# Side-chain swaps in a minibinder against an HPt domain

The starting design is a 68-residue minibinder of three helices, modelled against an HPt domain-containing protein from Paracoccaceae.

Target sequence: MINWTRVDELRCEVGEEAFAEVLELFLEEVDEVIGRLDPGRAPADLAADLHFVRGSALNLGFRDFCRRCQDVEHQLAEREDIDLAPLLAAYASAKAELLAKAWIRRDVA

Starting design: MSERERKKERLISFLVQFMLIFRRRLPSMSEESRRRLKSIAFNAFSTLNSRYGASDELKEEFLSFLAA

Here is the predicted structure of the unmutated complex.
């Protein structure tokens, strides 16, 4: 689920012309971090990556993904076994919704 | 916290995150992309400063970013 109020706010903050480039930049960064998530990595490195990517995802309005990032950060802090599957699913769902609605909006113009 | 304060915080959060991403990607950027992204950040910072006022710390960070 996407917080479309935040997405529309971001559009106003950066301007219509720049909006697509800003989204692309943030999505590319999140994709890169997602691609290197691995439960076998050092917990401090994973936590740092999750914290960084959550900052990017908040600006994209990815509510569920950000919650899942917080869950894994908490699991790491408590030295619990981590499960990345819910986080990865939330990202895929949010990205698909964002791209689908941005595509529909382009077609209407 | 007021809606105005929340909007200010979200714009600051965006700008800070934007600058961090820019620095991480800088080695692979074309000069044209670098200029466009700096222009975008400048417009966002100008809006922040004009509408809400930017702290001295953020102004310093932004000037450092422009020099990058």

The binder's first helix lays Phe14, Gln17, Phe18 and Ile21 against a largely hydrophobic target surface around Val22, Leu25, Phe26 and Phe52. Binder Arg24 and Arg25 pair with target glutamates, while the second helix contributes Arg36, Leu37 and Ile40 near target Ala18, Glu21 and Val22.

All structures and effects on binding are computed, not measured. Each round modifies the working design, the best one so far.

## 1. Phe14Val and Phe18Tyr

Together, Phe14Val and Phe18Tyr come out far behind in the prediction and are dropped. The model cannot place this variant reliably. Binder Phe14 spans target Leu10, Val14, Val22, Phe26 and Asn59, a hollow that valine is probably too small to fill. Tyrosine at 18 also brings a hydroxyl toward target Leu25 and Phe26, and the two effects are not separated.

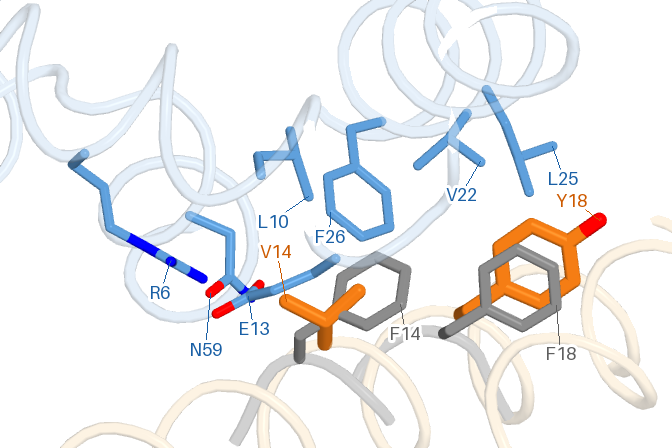
Phe14Val and Phe18Tyr near target Leu10, Val22, Leu25 and Phe26, with old side chains gray, new ones orange and target residues blue. These views use one predicted model apiece and draw its polar contacts as dashes; a bond that most other predictions lack is treated as absent in the text.

## 2. Ser13Asn and Gln17Met

Ser13Asn with Gln17Met gives a predicted gain and becomes the working design. Binder Ser13 only grazes target Asn59, whereas asparagine hydrogen-bonds to the backbone of target Gly55. Methionine gives up glutamine's hydrogen bonds to target Ser56 and the Phe52 backbone, but lies against Phe26, Phe52, Gly55 and Ser56. A flexible, nonpolar chain plausibly suits this aromatic site, although either swap could supply the gain.

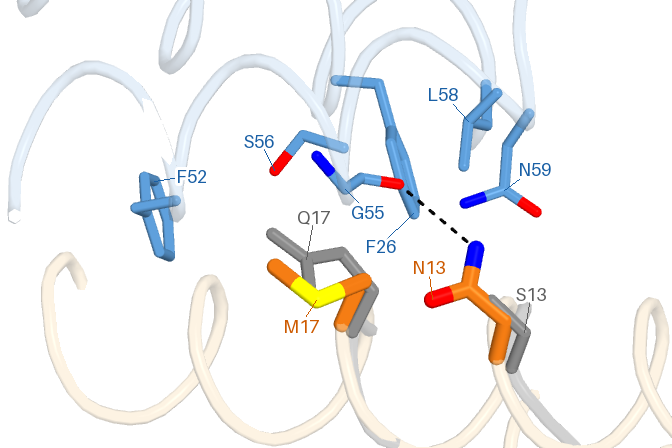
Gln17Met and Ser13Asn beside target Phe26, Phe52, Gly55 and Ser56.

## 3. Arg36Gln and Leu37Ile

For Arg36Gln with Leu37Ile, the predicted effect is strongly negative, and neither is kept. No dependable arrangement emerges. Neutral glutamine cannot reproduce binder Arg36's salt bridge with target Glu21, and isoleucine, branching nearer the backbone, may fit poorly where Leu37 meets target Glu21 and Leu25.

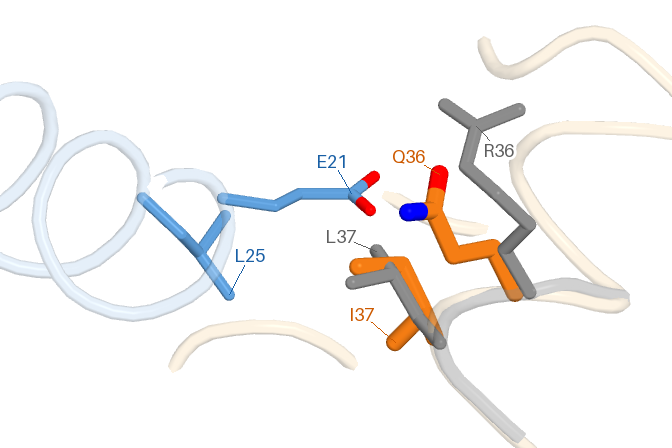
Arg36Gln and Leu37Ile, overlaid on the earlier pose, with target Glu21 and Leu25.

## 4. Phe18Tyr, Arg24Ile, Leu37Lys and Ile40Arg

Combining Phe18Tyr, Arg24Ile, Leu37Lys and Ile40Arg produces a large predicted loss, so the working design stands. The binding mode becomes uncertain. Losing binder Arg24 removes a salt bridge with target Glu29, while positions 37 and 40 bring charge to where nonpolar side chains cover target Val14, Ala18, Val22 and Leu25. Either could be costly.

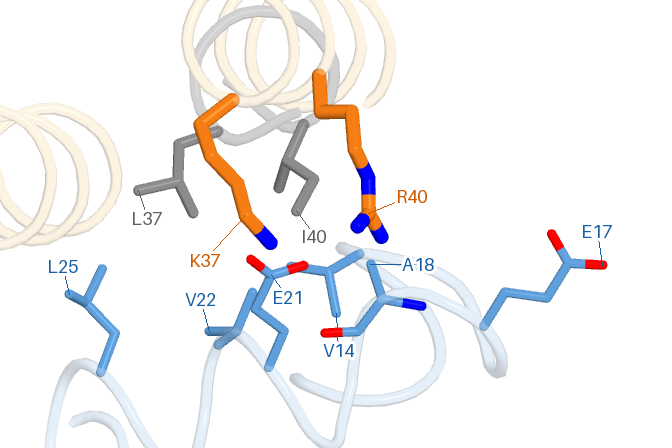
Ile40Arg and Leu37Lys, overlaid on the earlier pose, near target Ala18, Glu21, Val22 and Leu25.

## 5. Arg6Ile, Leu11Phe, Ser28Arg and Leu63Arg

Arg6Ile, Leu11Phe, Ser28Arg and Leu63Arg leave the prediction about level and are not adopted. Binder positions 6 and 63 make no lasting target contact, and Phe11 rests on target Glu13 as leucine does. Binder Arg28 adds a salt bridge with target Glu32, perhaps offset by losses elsewhere, including Asn13's hydrogen bond and Leu20's contact with target Phe52.

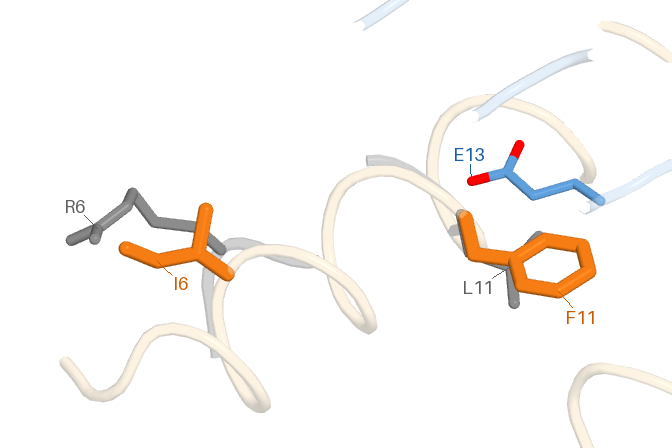
Leu11Phe and Arg6Ile, drawn with target Glu13.

## 6. Phe14Leu, Leu20Gln, Arg25Ser and Leu37Val

The set Phe14Leu, Leu20Gln, Arg25Ser and Leu37Val is expected to reduce affinity sharply and is discarded. No convincing complex is modelled. Serine forfeits binder Arg25's salt bridges with target Glu28, Glu29 and Glu32. The other swaps shrink two hydrophobic contacts and put an amide beside target Phe52, leaving several possible causes.

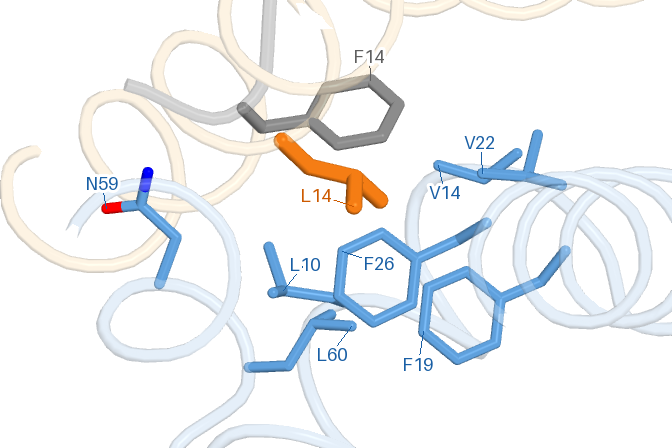
Phe14Leu among target Leu10, Val14, Val22 and Phe26.

## 7. Arg10Trp and Ile40Val

Arg10Trp with Ile40Val falls well behind in the prediction and is set aside. Tryptophan lies across target Arg6, Glu9, Leu10 and Glu13, but loses arginine's salt bridge with Glu9. Binder Val40 retains target Val14 while releasing Ala18 and Val22. A few new contacts appear elsewhere, apparently too little to offset the bulky ring or the thinner packing.

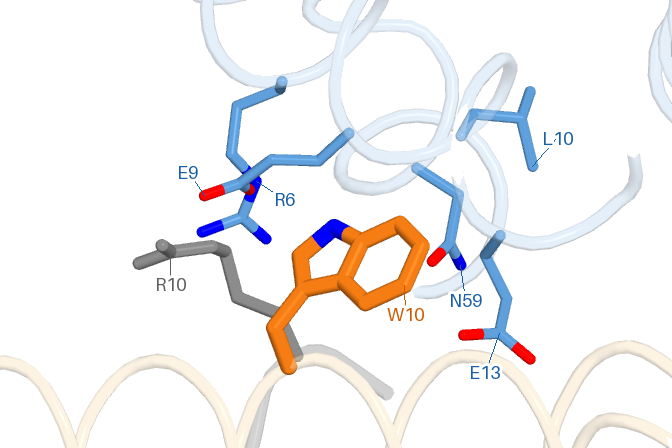
Arg10Trp beside target Arg6, Glu9, Leu10 and Glu13.

## 8. Lys7Tyr, Leu11Tyr, Met17Ser and Phe18Val

A large predicted loss follows Lys7Tyr, Leu11Tyr, Met17Ser and Phe18Val, none of which is retained. The binder's placement is unresolved. The tyrosines replace peripheral residues near target Glu9 and Glu13. The likelier cause is central, where shortening binder Met17 and Phe18 would uncover target Leu25, Phe26 and Phe52.

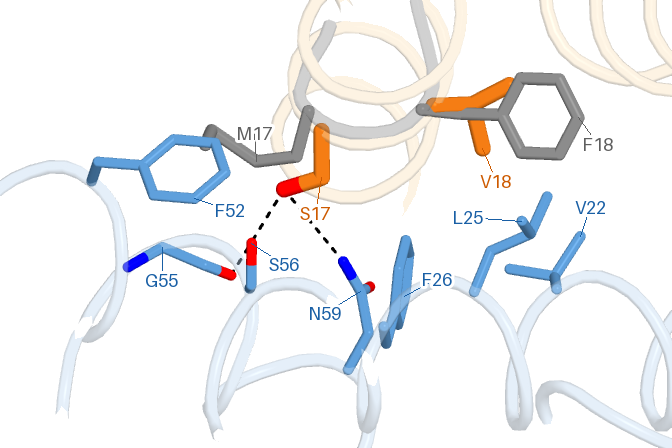
Met17Ser and Phe18Val facing target Leu25, Phe26 and Phe52.

## 9. Leu11Asn and Met17Asp

The predicted effect of Leu11Asn with Met17Asp is heavily negative, and the pair is dropped. The model settles on no trustworthy orientation. Binder Leu11 touches only target Glu13, so suspicion falls mainly on aspartate, whose charge would be costly to bury against target Phe26 and Phe52.

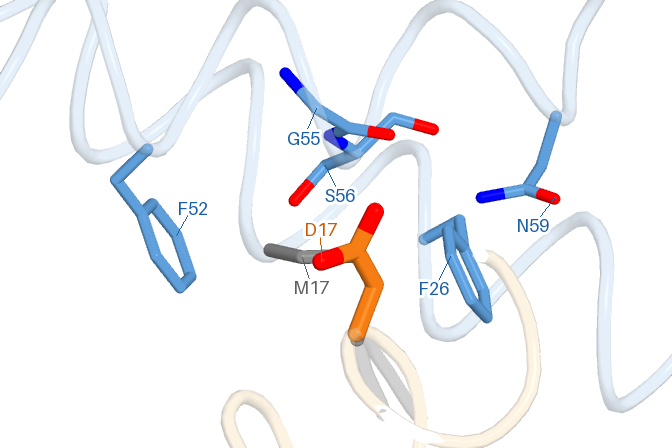
Met17Asp, overlaid on the earlier pose, near target Phe26, Phe52 and Ser56.

## 10. Leu20Thr, Ser28Arg, Ser33Arg and Ala67Asn

Leu20Thr, Ser28Arg, Ser33Arg and Ala67Asn together are expected to enhance affinity, and all enter the working design. Where the serines make no lasting contact, binder Arg28 pairs with target Glu32 and binder Arg33 with target Glu28. Threonine still touches target Phe52, position 67 stays off the interface, and binder Asn13 loses its hydrogen bond. Better matching of the acidic surface is a reasonable explanation, although Ser28Arg brings no net gain in round 5's combination.

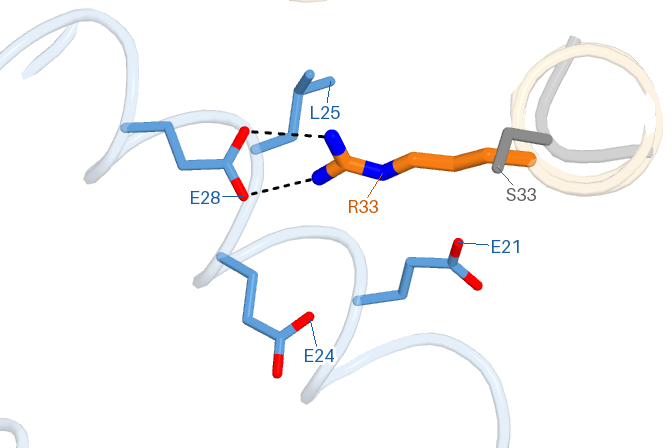
Ser33Arg near target Glu24, Leu25 and Glu28.

## 11. Phe14Tyr and Arg25Asp

Phe14Tyr with Arg25Asp comes out far behind in the prediction and is not kept. Its docking is uncertain. Tyrosine adds a hydroxyl to a mostly nonpolar hollow, but the charge reversal seems more serious: aspartate would repel target Glu28, Glu29 and Glu32, all partners of binder Arg25.

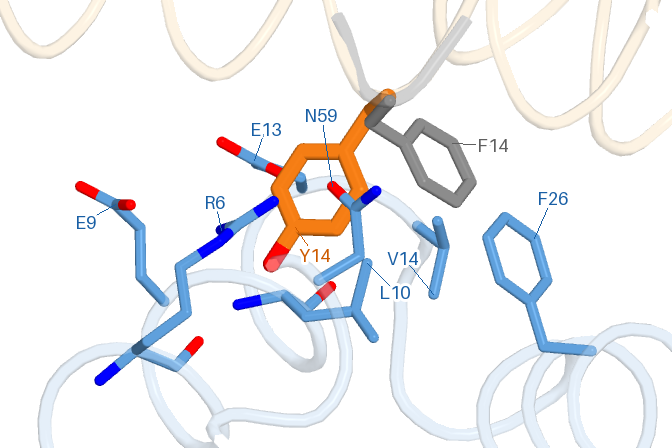
Phe14Tyr, overlaid on the earlier pose, among target Leu10, Val14, Phe26 and Asn59.

## 12. Phe18Tyr and Thr20Ile

Phe18Tyr and Thr20Ile are neutral in the prediction, so the working design stays. Binder Tyr18 preserves the ring's contacts with target Leu25 and Phe26 and adds Val22, while isoleucine meets target Phe52 as threonine does. This tolerance suggests that the other swaps drive the losses in rounds 1 and 4.

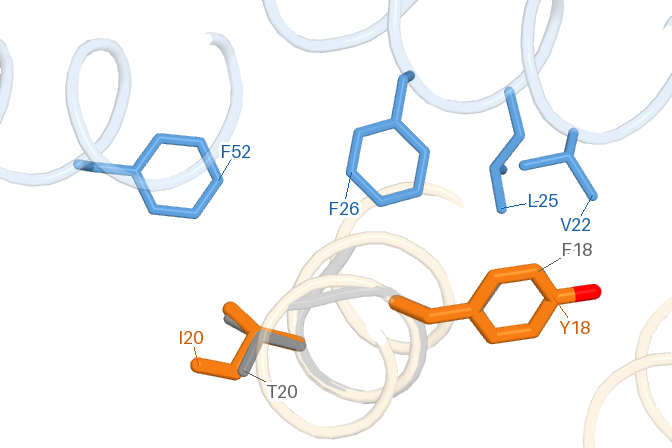
Phe18Tyr and Thr20Ile with target Val22, Leu25, Phe26 and Phe52.

## 13. Met17Trp and Met29Phe

Met17Trp with Met29Phe incurs a large predicted loss and is discarded. Tryptophan touches the same target residues as methionine, and binder Phe29, in the loop, rests on target Leu25, which Met29 only brushes. These contacts do not explain the loss, though either ring might crowd its surroundings.

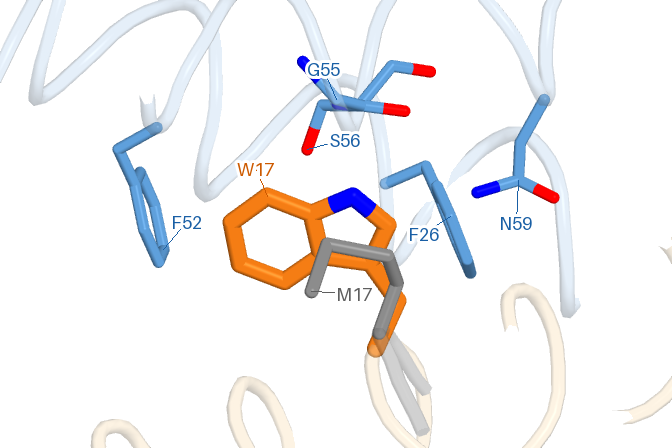
Met17Trp against target Phe26, Phe52, Gly55 and Ser56.

## 14. Thr20Lys, Arg28Glu, Leu37Asp and Ile40Glu

Thr20Lys, Arg28Glu, Leu37Asp and Ile40Glu are expected to reduce affinity greatly, and none is carried forward. No reliable complex results. Lysine brings charge beside target Phe52, binder Glu28 would face target Glu32, and the acids at 37 and 40 replace nonpolar contacts beside target Glu21. Repulsion and lost packing probably compound each other.

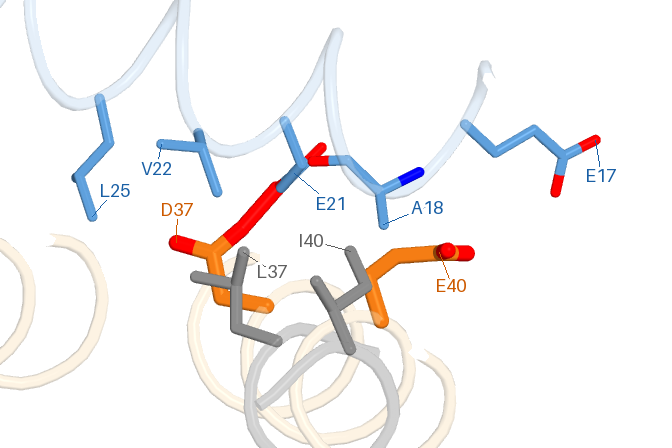
Ile40Glu and Leu37Asp near target Ala18, Glu21, Val22 and Leu25.

## 15. Met17Phe, Thr20Ile, Phe42Glu and Arg51Met

With Met17Phe, Thr20Ile, Phe42Glu and Arg51Met, predicted affinity is essentially unchanged, and the working design remains. Phenylalanine keeps methionine's contacts with target Phe26, Phe52, Gly55 and Ser56, so this site appears to accept a single ring. Binder Ile20 again touches target Phe52, while positions 42 and 51 make no persistent target contact.

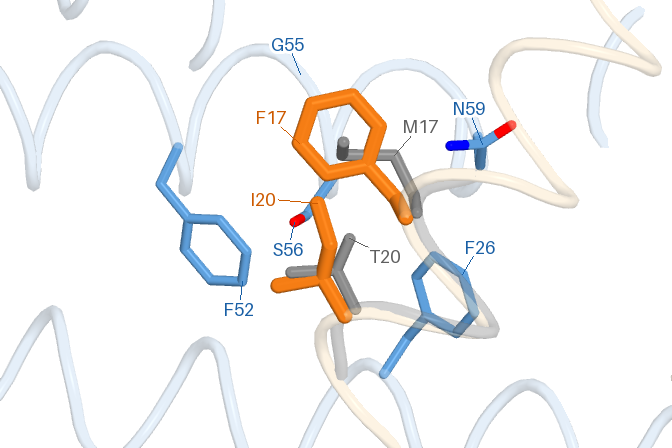
Met17Phe and Thr20Ile beside target Phe26, Phe52 and Ser56.

## 16. Arg10Asp and Phe14Tyr

Arg10Asp with Phe14Tyr yields neither predicted gain nor loss and is not adopted. Binder Tyr14 keeps phenylalanine's contacts, which points to Arg25Asp as the main problem in round 11. Binder Asp10 still touches target Arg6 but now has a like charge beside target Glu9. In possible compensation, the binder's own Arg6 takes over the bridge to Glu9, and its Asn13 regains the hydrogen bond to target Gly55.

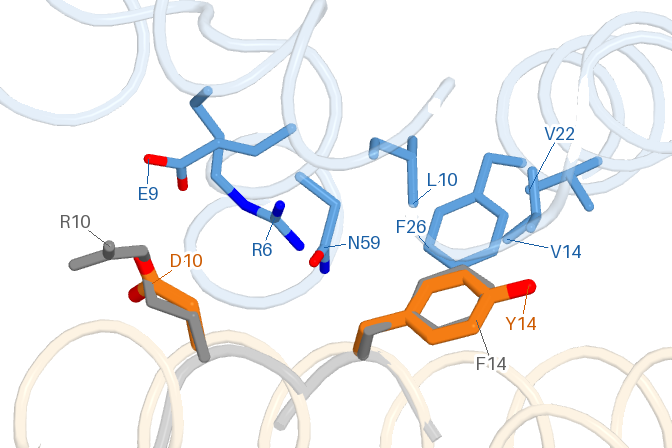
Phe14Tyr and Arg10Asp with target Arg6, Glu9, Leu10 and Phe26.

## 17. Leu15Ile and Glu61Arg

Leu15Ile and Glu61Arg make no appreciable difference in the prediction and are left out. Neither binder position holds a target contact before or after, which probably explains the indifference.

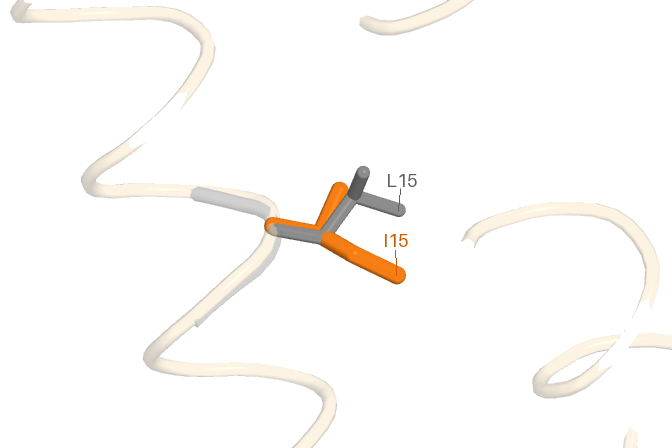
Leu15Ile, with no target residue close enough to draw.

## The resulting design

The best design is that of round 10, carrying Ser13Asn, Gln17Met, Leu20Thr, Ser28Arg, Ser33Arg and Ala67Asn. It comes out far ahead of the start in the prediction, with a confidently modelled interface.

Final sequence: MSERERKKERLINFLVMFMTIFRRRLPRMSEERRRRLKSIAFNAFSTLNSRYGASDELKEEFLSFLNA

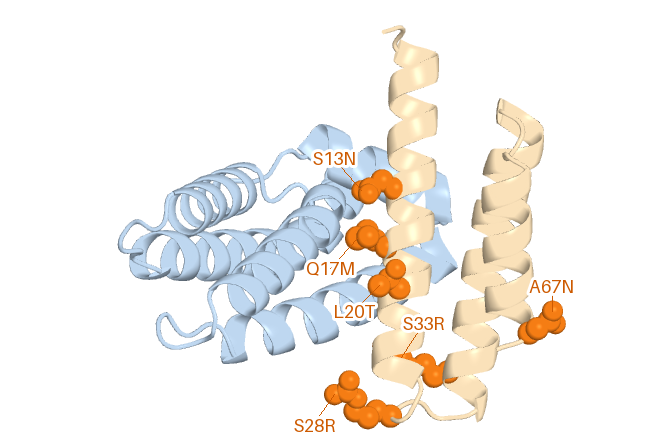
The final complex, with the target pale blue, the binder pale orange and side chains that differ from the start as orange spheres.

## What the predictions favor

Because swaps come in groups, individual preferences are inferences. The predictions favor a hydrophobic center on the binder's first helix: phenylalanine or tyrosine at 14 and 18, and methionine or phenylalanine at 17. With Ile21, never varied, these cover target Leu10, Val22, Leu25, Phe26 and Phe52. Binder Leu37 and Ile40 extend the nonpolar contact, while position 20 accepts threonine, leucine or isoleucine.

Around this center, they favor arginines at binder positions 24, 25, 28, 33 and 36, facing target Glu21, Glu28, Glu29 and Glu32. Large predicted losses accompany smaller side chains at 14 or 18, serine, aspartate or tryptophan at 17, tryptophan at 10, and every tested replacement of Leu37 or Ile40. Removing the positive charge at 24, 25 or 36 also looks unfavorable, as does placing acids opposite that run of target glutamates.